Mutations in a minibinder against a STAS/SEC14 domain-containing protein

The target was a STAS/SEC14 domain-containing protein from a Deltaproteobacteria bacterium.

Target sequence: MPTRFVEHKGRQIVLMDFSRLQTIEESLVHIEEARRFVAAQPKVMNLRVVVDVTDSPFDNSVIEALQRLADHDRPWVLVSATVGLTPIRTITNRLIAMKSHRKFGRFKDLGRALDWVAEQEGTPEEFPDETD

Starting binder sequence: SEEEEFIRLIQELTNAMNKIQNVFLRIERFFRRRGDIRLARLTRRTRERLERRAARFIERLIREFFQ

This is the structural model for those sequences.
């Protein structure tokens, strides 16, 4: 199950595992499944979310779908992080996210992302970038 | 507007770069399936180097355009 709850350091975290996919279409399917998963949760801005896109194919359609997912999830999500955005994909995300106000921490390592979202007491003002 | 055109051009460039990165990923996977770890690692390093250089250029263009 690509989108699921995991327990990490005493916190429930929504892991959206879109890593190591073979095709753009797989990414789009999993992104829609993640939207439905979040929509089924109580809308009380309490979710800690990690999105892992490590070594998956990208194009503008995937970035736009991730942005739409982030926009949709906004009233559910307390804090979020991404794993595996490359420098180019980070730039593209920022350009597209000019329509979105949601921010997230950026990490190369899944364990670090999980640690960081678990540690947050609320929505932080500053967001790490540990992608290089 | 001039800003809208610039943003569209940057998005076209990043999309093209992402497509190049996808091909590198497929090449890396090809060598890994064959057990050719040396060439898989070389492909990955080359992908990462190209990606970083392109990102630095694009970030500079954005910075210069918006000052």
């Amino acid at each position: 199950m690509p989108t699921r709850f995991v327990e990490h350091k005493g916190r429930q975290i929504v892991l959206m595992d879109f890593s190591r996919l073979q095709t753009i279409e797989e990414s789009l399917v999993h992104i829609e499944e993640a939207r439905r998963f979040v929509a089924a949760q109580p809308k009380v801005m309490n979710l800690r979310v990690v999105v892992d896109v490590t070594d998956s194919p990208f194009d503008n359609s995937v970035i736009e779908a991730l942005q739409r997912l982030a926009d949709h999830d906004r009233p559910w999500v307390l804090v979020s992080a991404t794993v595996g955005l490359t420098p180019i994909r980070t730039i593209t995300n920022r350009l597209i996210a000019m329509k979105s106000h949601r921010k997230f921490g950026r990490f190369k390592d899944l364990g670090r992302a999980l640690d960081w979202v678990a540690e947050q007491e609320g929505t932080p003002e500053e967001f790490p970038d540990e992608t290089d | 507007s001039e800003e809208e055109e610039f943003i569209r051009l940057i998005q076209e460039l990043t999309n093209a770069m992402n497509k190049i990165q996808n091909v590198f990923l497929r090449i890396e996977r090809f060598f890994r399936r064959r057990g050719d770890i040396r060439l898989a690692r070389l492909t990955r390093r080359t992908r990462e180097r190209l990606e970083r250089r392109a990102a630095r250029f694009i970030e500079r263009l954005i910075r210069e355009f918006f000052q």

All structures and binding effects described here were predicted by computation, and none was measured experimentally.

1. With the starting binder as the template, the mutations isoleucine 7 to valine, asparagine 15 to arginine and arginine 29 to lysine gave a mutant predicted to bind worse. Arg15 still lay against target Asn60 but lost the hydrogen bond to its backbone. Lys29 did not reproduce arginine's bonds to the backbones of target Leu21 and Asp55, and binder position 7 made no lasting contact either way. The lost bonds may have contributed, though their effects were not separated.

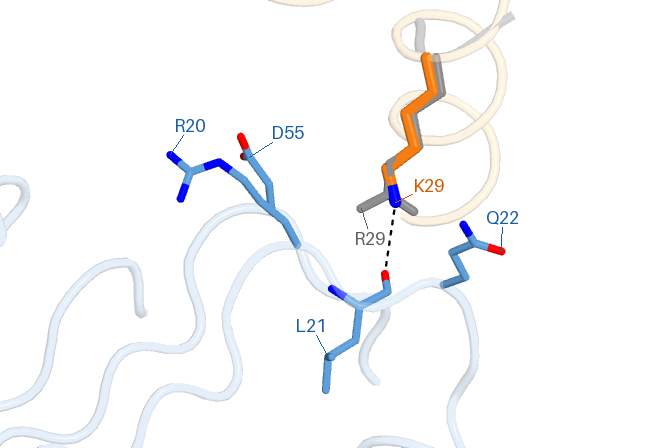
Binder arginine 29 to lysine, with the old side chain in gray, the new in orange, and target Arg20, Leu21, Gln22 and Asp55 in blue. Only one of the repeated predictions is pictured each time, with dashes for its possible hydrogen bonds; the text goes by what most predictions agree on, which may be fewer bonds.

2. Changing asparagine 15 to serine, methionine 17 to glutamate and isoleucine 58 to methionine left the design predicted to bind worse. Ser15 hardly reached target Asn60, and binder Arg47 lost its salt bridge to target Asp55. Glu17 put a charge against hydrophobic target Ile88, plausibly a poor match. Met58 kept target Ile91 and added Ile88, but the template remained the starting design.

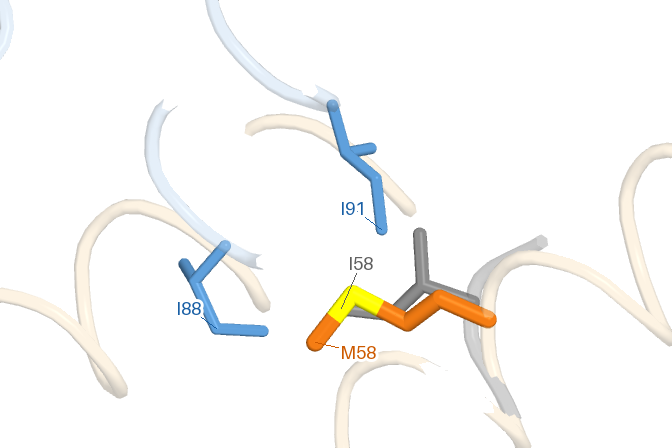
Binder isoleucine 58 to methionine, with target Ile88 and Ile91.

3. The mutant combining asparagine 15 to aspartate, asparagine 18 to methionine and glutamate 51 to aspartate was predicted to bind better and became the template. On the binder's first helix, Met18 gave up a hydrogen bond to target Arg89 but extended its packing from Phe58 to Asp59, Ile63 and Thr92. On the second helix, Asp51 preserved the bonds to target Thr86 and the Ile88 backbone. Asp15 only grazed target Asn60, and binder Ile10 and Thr14 lost contacts, so methionine's broader packing seemed the likeliest benefit, although it was not tested alone.

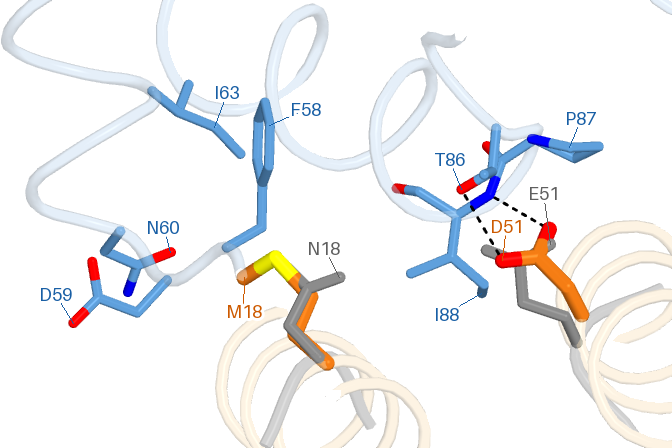
Binder asparagine 18 to methionine and glutamate 51 to aspartate, with target Phe58, Asp59, Ile63, Thr86 and Ile88.

4. With isoleucine 7 to valine, glutamine 11 to asparagine and methionine 18 to leucine, the design was predicted to bind worse than the new template. The shorter Asn11 largely withdrew from target Leu95. Leu18 picked up target Ile88 and Arg89 but missed Ile63, suggesting that a branched side chain fitted this site less well than flexible methionine. Val7 again had no stable partner.

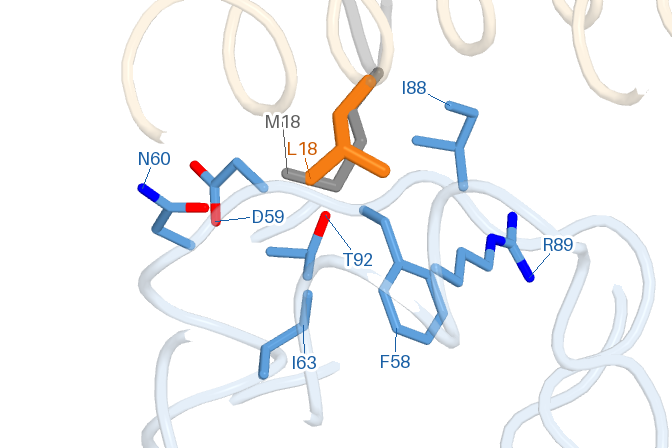
Binder methionine 18 to leucine, among target Phe58, Asp59, Ile63, Ile88, Arg89 and Thr92.

5. Next came glutamine 11 to leucine, phenylalanine 24 to leucine, arginine 45 to alanine and glutamate 59 to arginine. This mutant was predicted to bind better, and all four mutations were carried forward. Leu11 nestled against target Leu95 and Ile96, a natural setting for a nonpolar side chain, while its backbone hydrogen-bonded to target Asn60. Binder Ile10 and Thr14 regained their contacts. These gains perhaps outweighed the loss of binder Glu59's salt bridge to target Arg94 and of Met17's packing against target Ile88. Binder positions 24 and 45 stayed out of the interface.

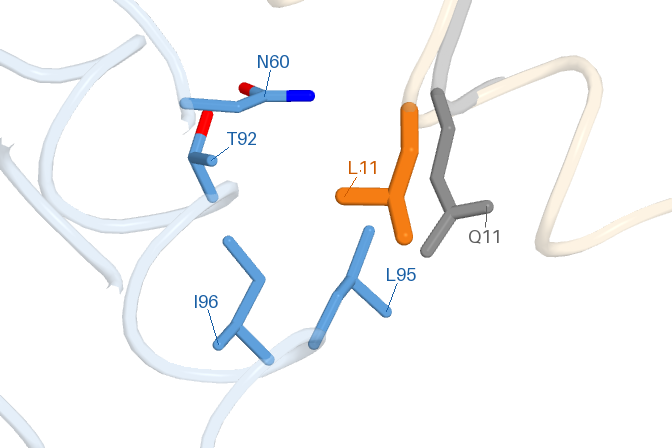
Binder glutamine 11 to leucine, with target Asn60, Thr92, Leu95 and Ile96.

6. Glutamate 12 to arginine, arginine 29 to asparagine and alanine 54 to methionine produced a mutant predicted to bind about as well as the template, which was retained. Asn29 lost the bonds to the target's Leu21 and Asp55 backbones, Met54 only brushed target Ile88, and binder position 12 engaged nothing consistently. Arg29's hydrogen bonds therefore appeared dispensable, unless another mutation compensated.

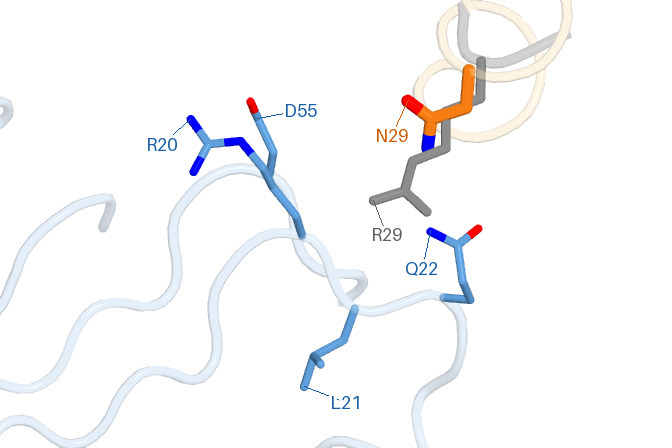
Binder arginine 29 to asparagine, with target Arg20, Leu21, Gln22 and Asp55.

7. A mutant carrying threonine 14 to valine, methionine 18 to tryptophan, arginine 44 to phenylalanine and alanine 54 to aspartate was predicted to bind far worse. Val14 lacked the hydroxyl for bonding to target Thr92, Phe44 could not form a salt bridge with target Asp55, and Asp54 set a charge against target Ile88. Trp18 made extensive contacts, but its bulk may have disturbed nearby binder Asp15, which lost a bond to the target Asn60 backbone that it made in the template.

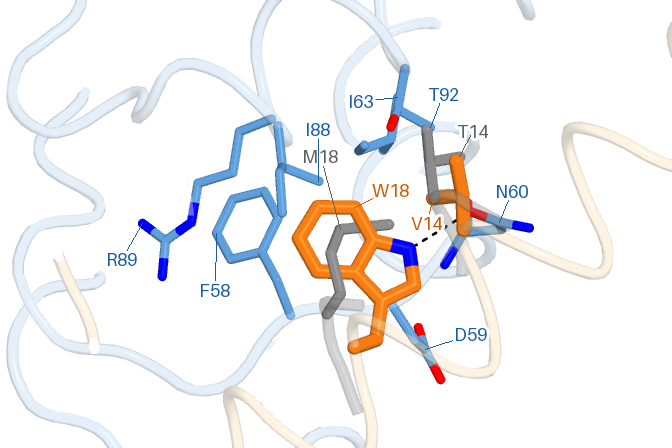
Binder methionine 18 to tryptophan and threonine 14 to valine, with target Phe58, Asn60, Ile63, Ile88 and Thr92.

8. The mutations were asparagine 22 to aspartate, arginine 29 to lysine and aspartate 51 to glutamate, and the result was predicted to bind much worse. Asp22 and Glu51 kept their predecessors' contacts, whereas Lys29 lost its hydrogen bonds. Elsewhere, packing shifted, with binder Leu11 leaving target Ile96 and Ala55 leaving target Ile88. The longer acid at position 51 may have displaced the helix, but the contacts did not clearly explain so large a drop.

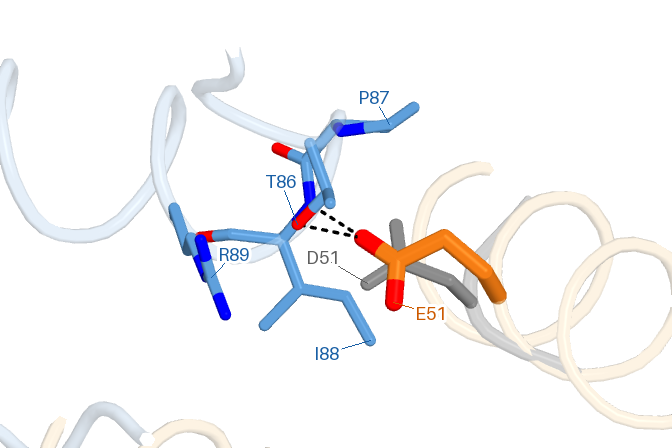
Binder aspartate 51 to glutamate, beside target Thr86, Pro87, Ile88 and Arg89.

9. After arginine 44 to asparagine, aspartate 51 to methionine and arginine 52 to valine, the design was predicted to bind far worse. Asn44 dropped the salt bridge with target Asp55. Met51 still touched target Ile88 but no longer hydrogen-bonded to its backbone or to target Thr86. Since binder position 52 only skimmed target Pro87 before and after, losing the polar anchors was the more probable cause.

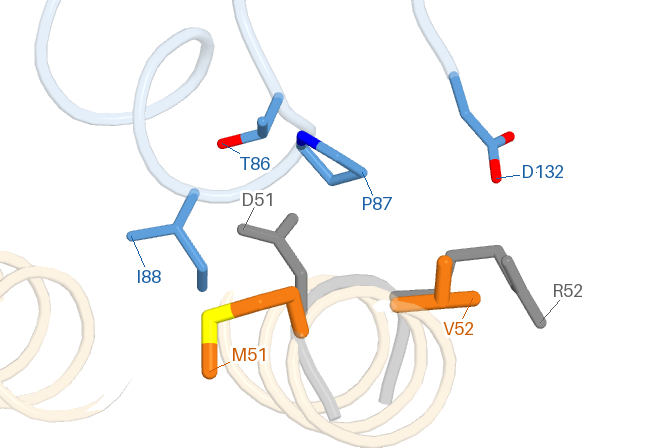
Binder aspartate 51 to methionine and arginine 52 to valine, with target Thr86, Pro87, Ile88 and Asp132.

10. This mutant combined methionine 18 to asparagine, arginine 44 to lysine, arginine 47 to asparagine and alanine 55 to asparagine. It was predicted to bind much worse. Asn18 recovered the bond to target Arg89 but surrendered most of methionine's packing. Lys44 maintained a salt bridge to target Asp55, while Asn47 did not. A new bond from binder Asn55 to the target Pro87 backbone apparently could not offset these losses.

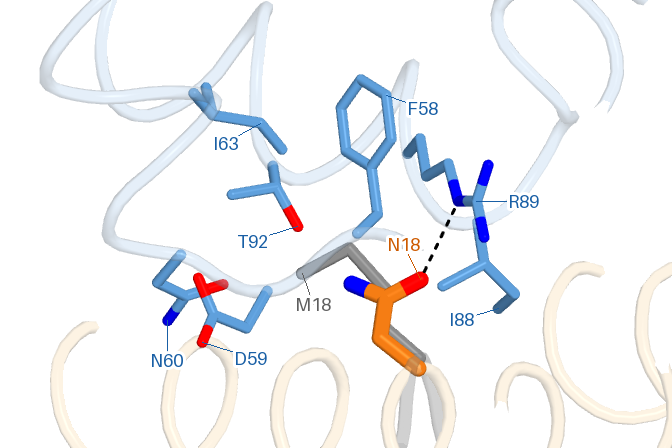
Binder methionine 18 to asparagine, among target Phe58, Asp59, Asn60, Ile63, Arg89 and Thr92.

11. Methionine 17 to isoleucine, leucine 42 to arginine and alanine 54 to methionine yielded a mutant predicted to bind better, and it became the template. Ile17 rested against target Ile88, which Met17 had scarcely touched, and binder Leu11 gained target Thr92. Met54 had less contact with Ile88 than alanine, and binder position 42 had no regular target partner. Met54 had also appeared in the neutral mutant 6, so Ile17's hydrophobic fit was a plausible explanation, though an indirect effect of Arg42 remained possible.

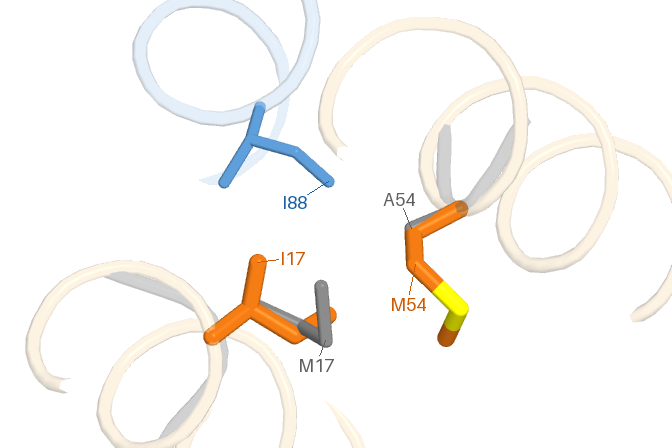
Binder methionine 17 to isoleucine and alanine 54 to methionine, with target Ile88.

12. With arginine 29 to glutamine, arginine 47 to aspartate, aspartate 51 to tyrosine and alanine 55 to valine, the mutant was predicted to bind far worse than that template. Asp47 replaced a salt bridge partner of target Asp55 with a like charge. Tyr51 leaned on target Pro87 without bonding to Thr86 or Ile88, and Gln29 disengaged from the target. Val55 added packing against target Ile91, seemingly a poor exchange for the polar interactions.

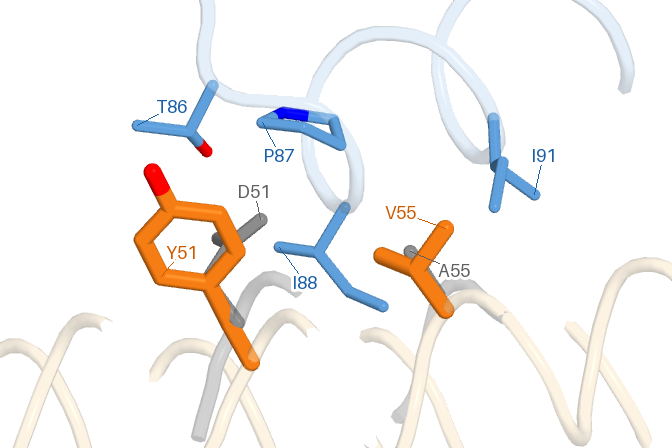
Binder aspartate 51 to tyrosine and alanine 55 to valine, with target Thr86, Pro87, Ile88 and Ile91.

13. Changing aspartate 15 to arginine, asparagine 22 to threonine and arginine 29 to tryptophan gave a design predicted to bind worse. Each mutation removed hydrogen bonding to the target backbone: Arg15 at Asn60, Thr22 at Phe58, and Trp29 at Leu21 and Asp55. Trp29 settled against target Gln22 instead. Removing the negative charge near target Asp59 might have helped, but any benefit appeared to be outweighed.

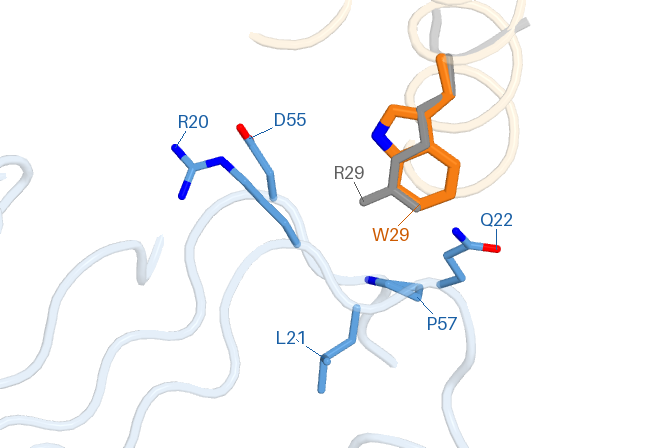
Binder arginine 29 to tryptophan, with target Arg20, Leu21, Gln22, Asp55 and Pro57.

14. The mutant bearing leucine 11 to tyrosine, asparagine 22 to isoleucine and aspartate 51 to histidine was predicted to bind much worse. Tyr11 hydrogen-bonded to target Glu64 but left the nonpolar patch of Leu95 and Ile96. Ile22 packed more widely yet could not bond to the target Phe58 backbone. His51 retained aspartate's contacts, which pointed toward the other two mutations, although losing the negative charge could also have mattered.

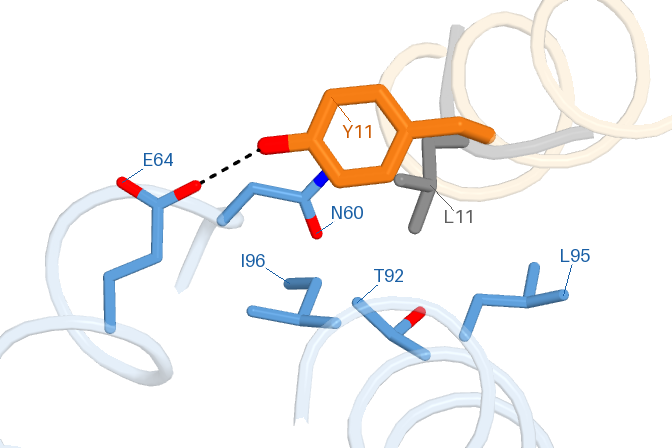
Binder leucine 11 to tyrosine, with target Asn60, Glu64, Thr92, Leu95 and Ile96.

15. Glutamate 12 to glutamine, aspartate 15 to asparagine and arginine 29 to asparagine left predicted binding essentially unchanged, and the template was kept. Asn15 held the bond to the target Asn60 backbone without placing a like charge near target Asp59, while Gln12 stayed clear of the target. Asn29 again gave up arginine's hydrogen bonds at no evident cost, supporting the reading of mutant 6.

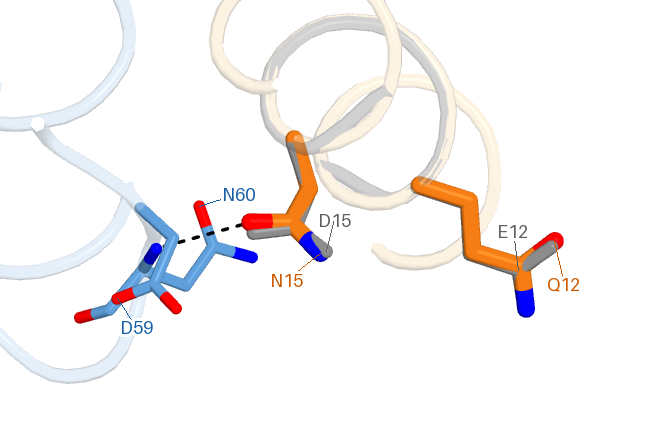
Binder aspartate 15 to asparagine and glutamate 12 to glutamine, with target Asp59 and Asn60.

16. Leucine 11 to tryptophan, arginine 44 to glutamate and isoleucine 58 to leucine made a mutant predicted to bind far worse. Trp11 reached target Ile63 and Glu64 but left Leu95, and binder Met18 lost target Thr92, possibly through crowding. Glu44 reversed the charge that had paired with target Asp55, abolishing the salt bridge. Leu58 preserved the contact with target Ile91 and seemed the least likely cause.

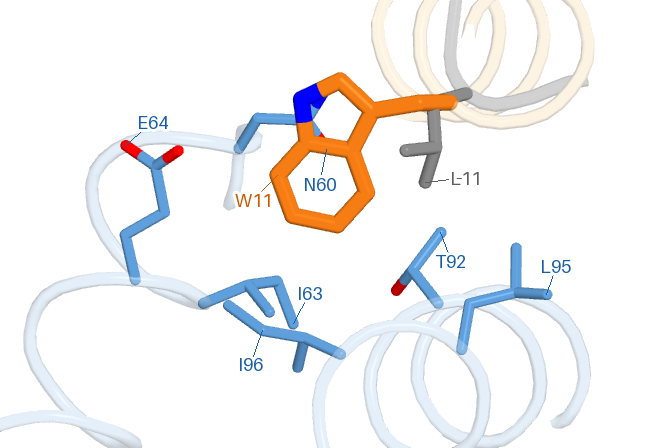
Binder leucine 11 to tryptophan, with target Asn60, Ile63, Glu64, Thr92, Leu95 and Ile96.

The best design overall was mutant 11, which accumulated the mutations of mutants 3, 5 and 11 and was predicted to bind far better than the starting binder.

Final binder sequence: SEEEEFIRLILELTDAIMKIQNVLLRIERFFRRRGDIRLARRTRATRERLDRRMARFIRRLIREFFQ

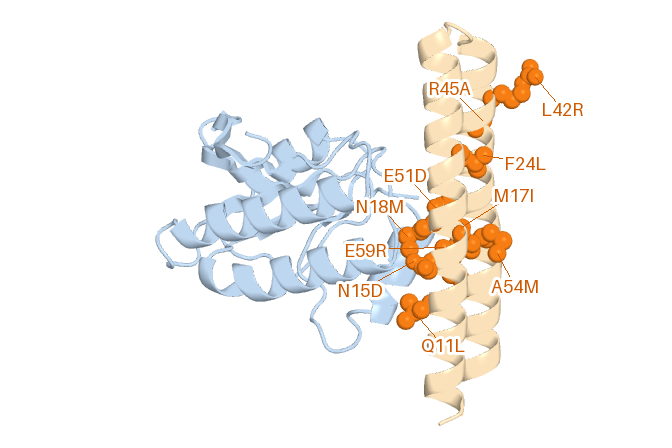
The final complex, with the target in pale blue, the binder in pale orange and side chains that differ from the start as orange spheres.

Because mutations always came in groups, the preferences of individual positions were inferred. On the binder's first helix, the predictions favored medium-sized nonpolar side chains: Leu11 against target Thr92, Leu95 and Ile96, Ile17 against target Ile88, and flexible Met18 spanning target Phe58, Ile63 and Thr92. Around these they favored compact hydrogen-bonding residues: Thr14 for target Thr92, aspartate or asparagine at position 15 for the target Asn60 backbone, and Asn22 for the target Phe58 backbone. Binder Arg29 appeared replaceable by asparagine.

On the second helix, the predictions favored positive charges at positions 44 and 47 facing target Asp55, and a short aspartate at position 51 bonding to target Thr86 and the Ile88 backbone. Binder Ala55 and Ile58 covered the neighboring nonpolar target residues Pro87, Ile88 and Ile91. The predictions disfavored designs that put aromatic rings at binder position 11 or 18, placed an acid at 17 or 54 against the target Ile88 side chain, replaced Asp51, or gave up either salt bridge to target Asp55.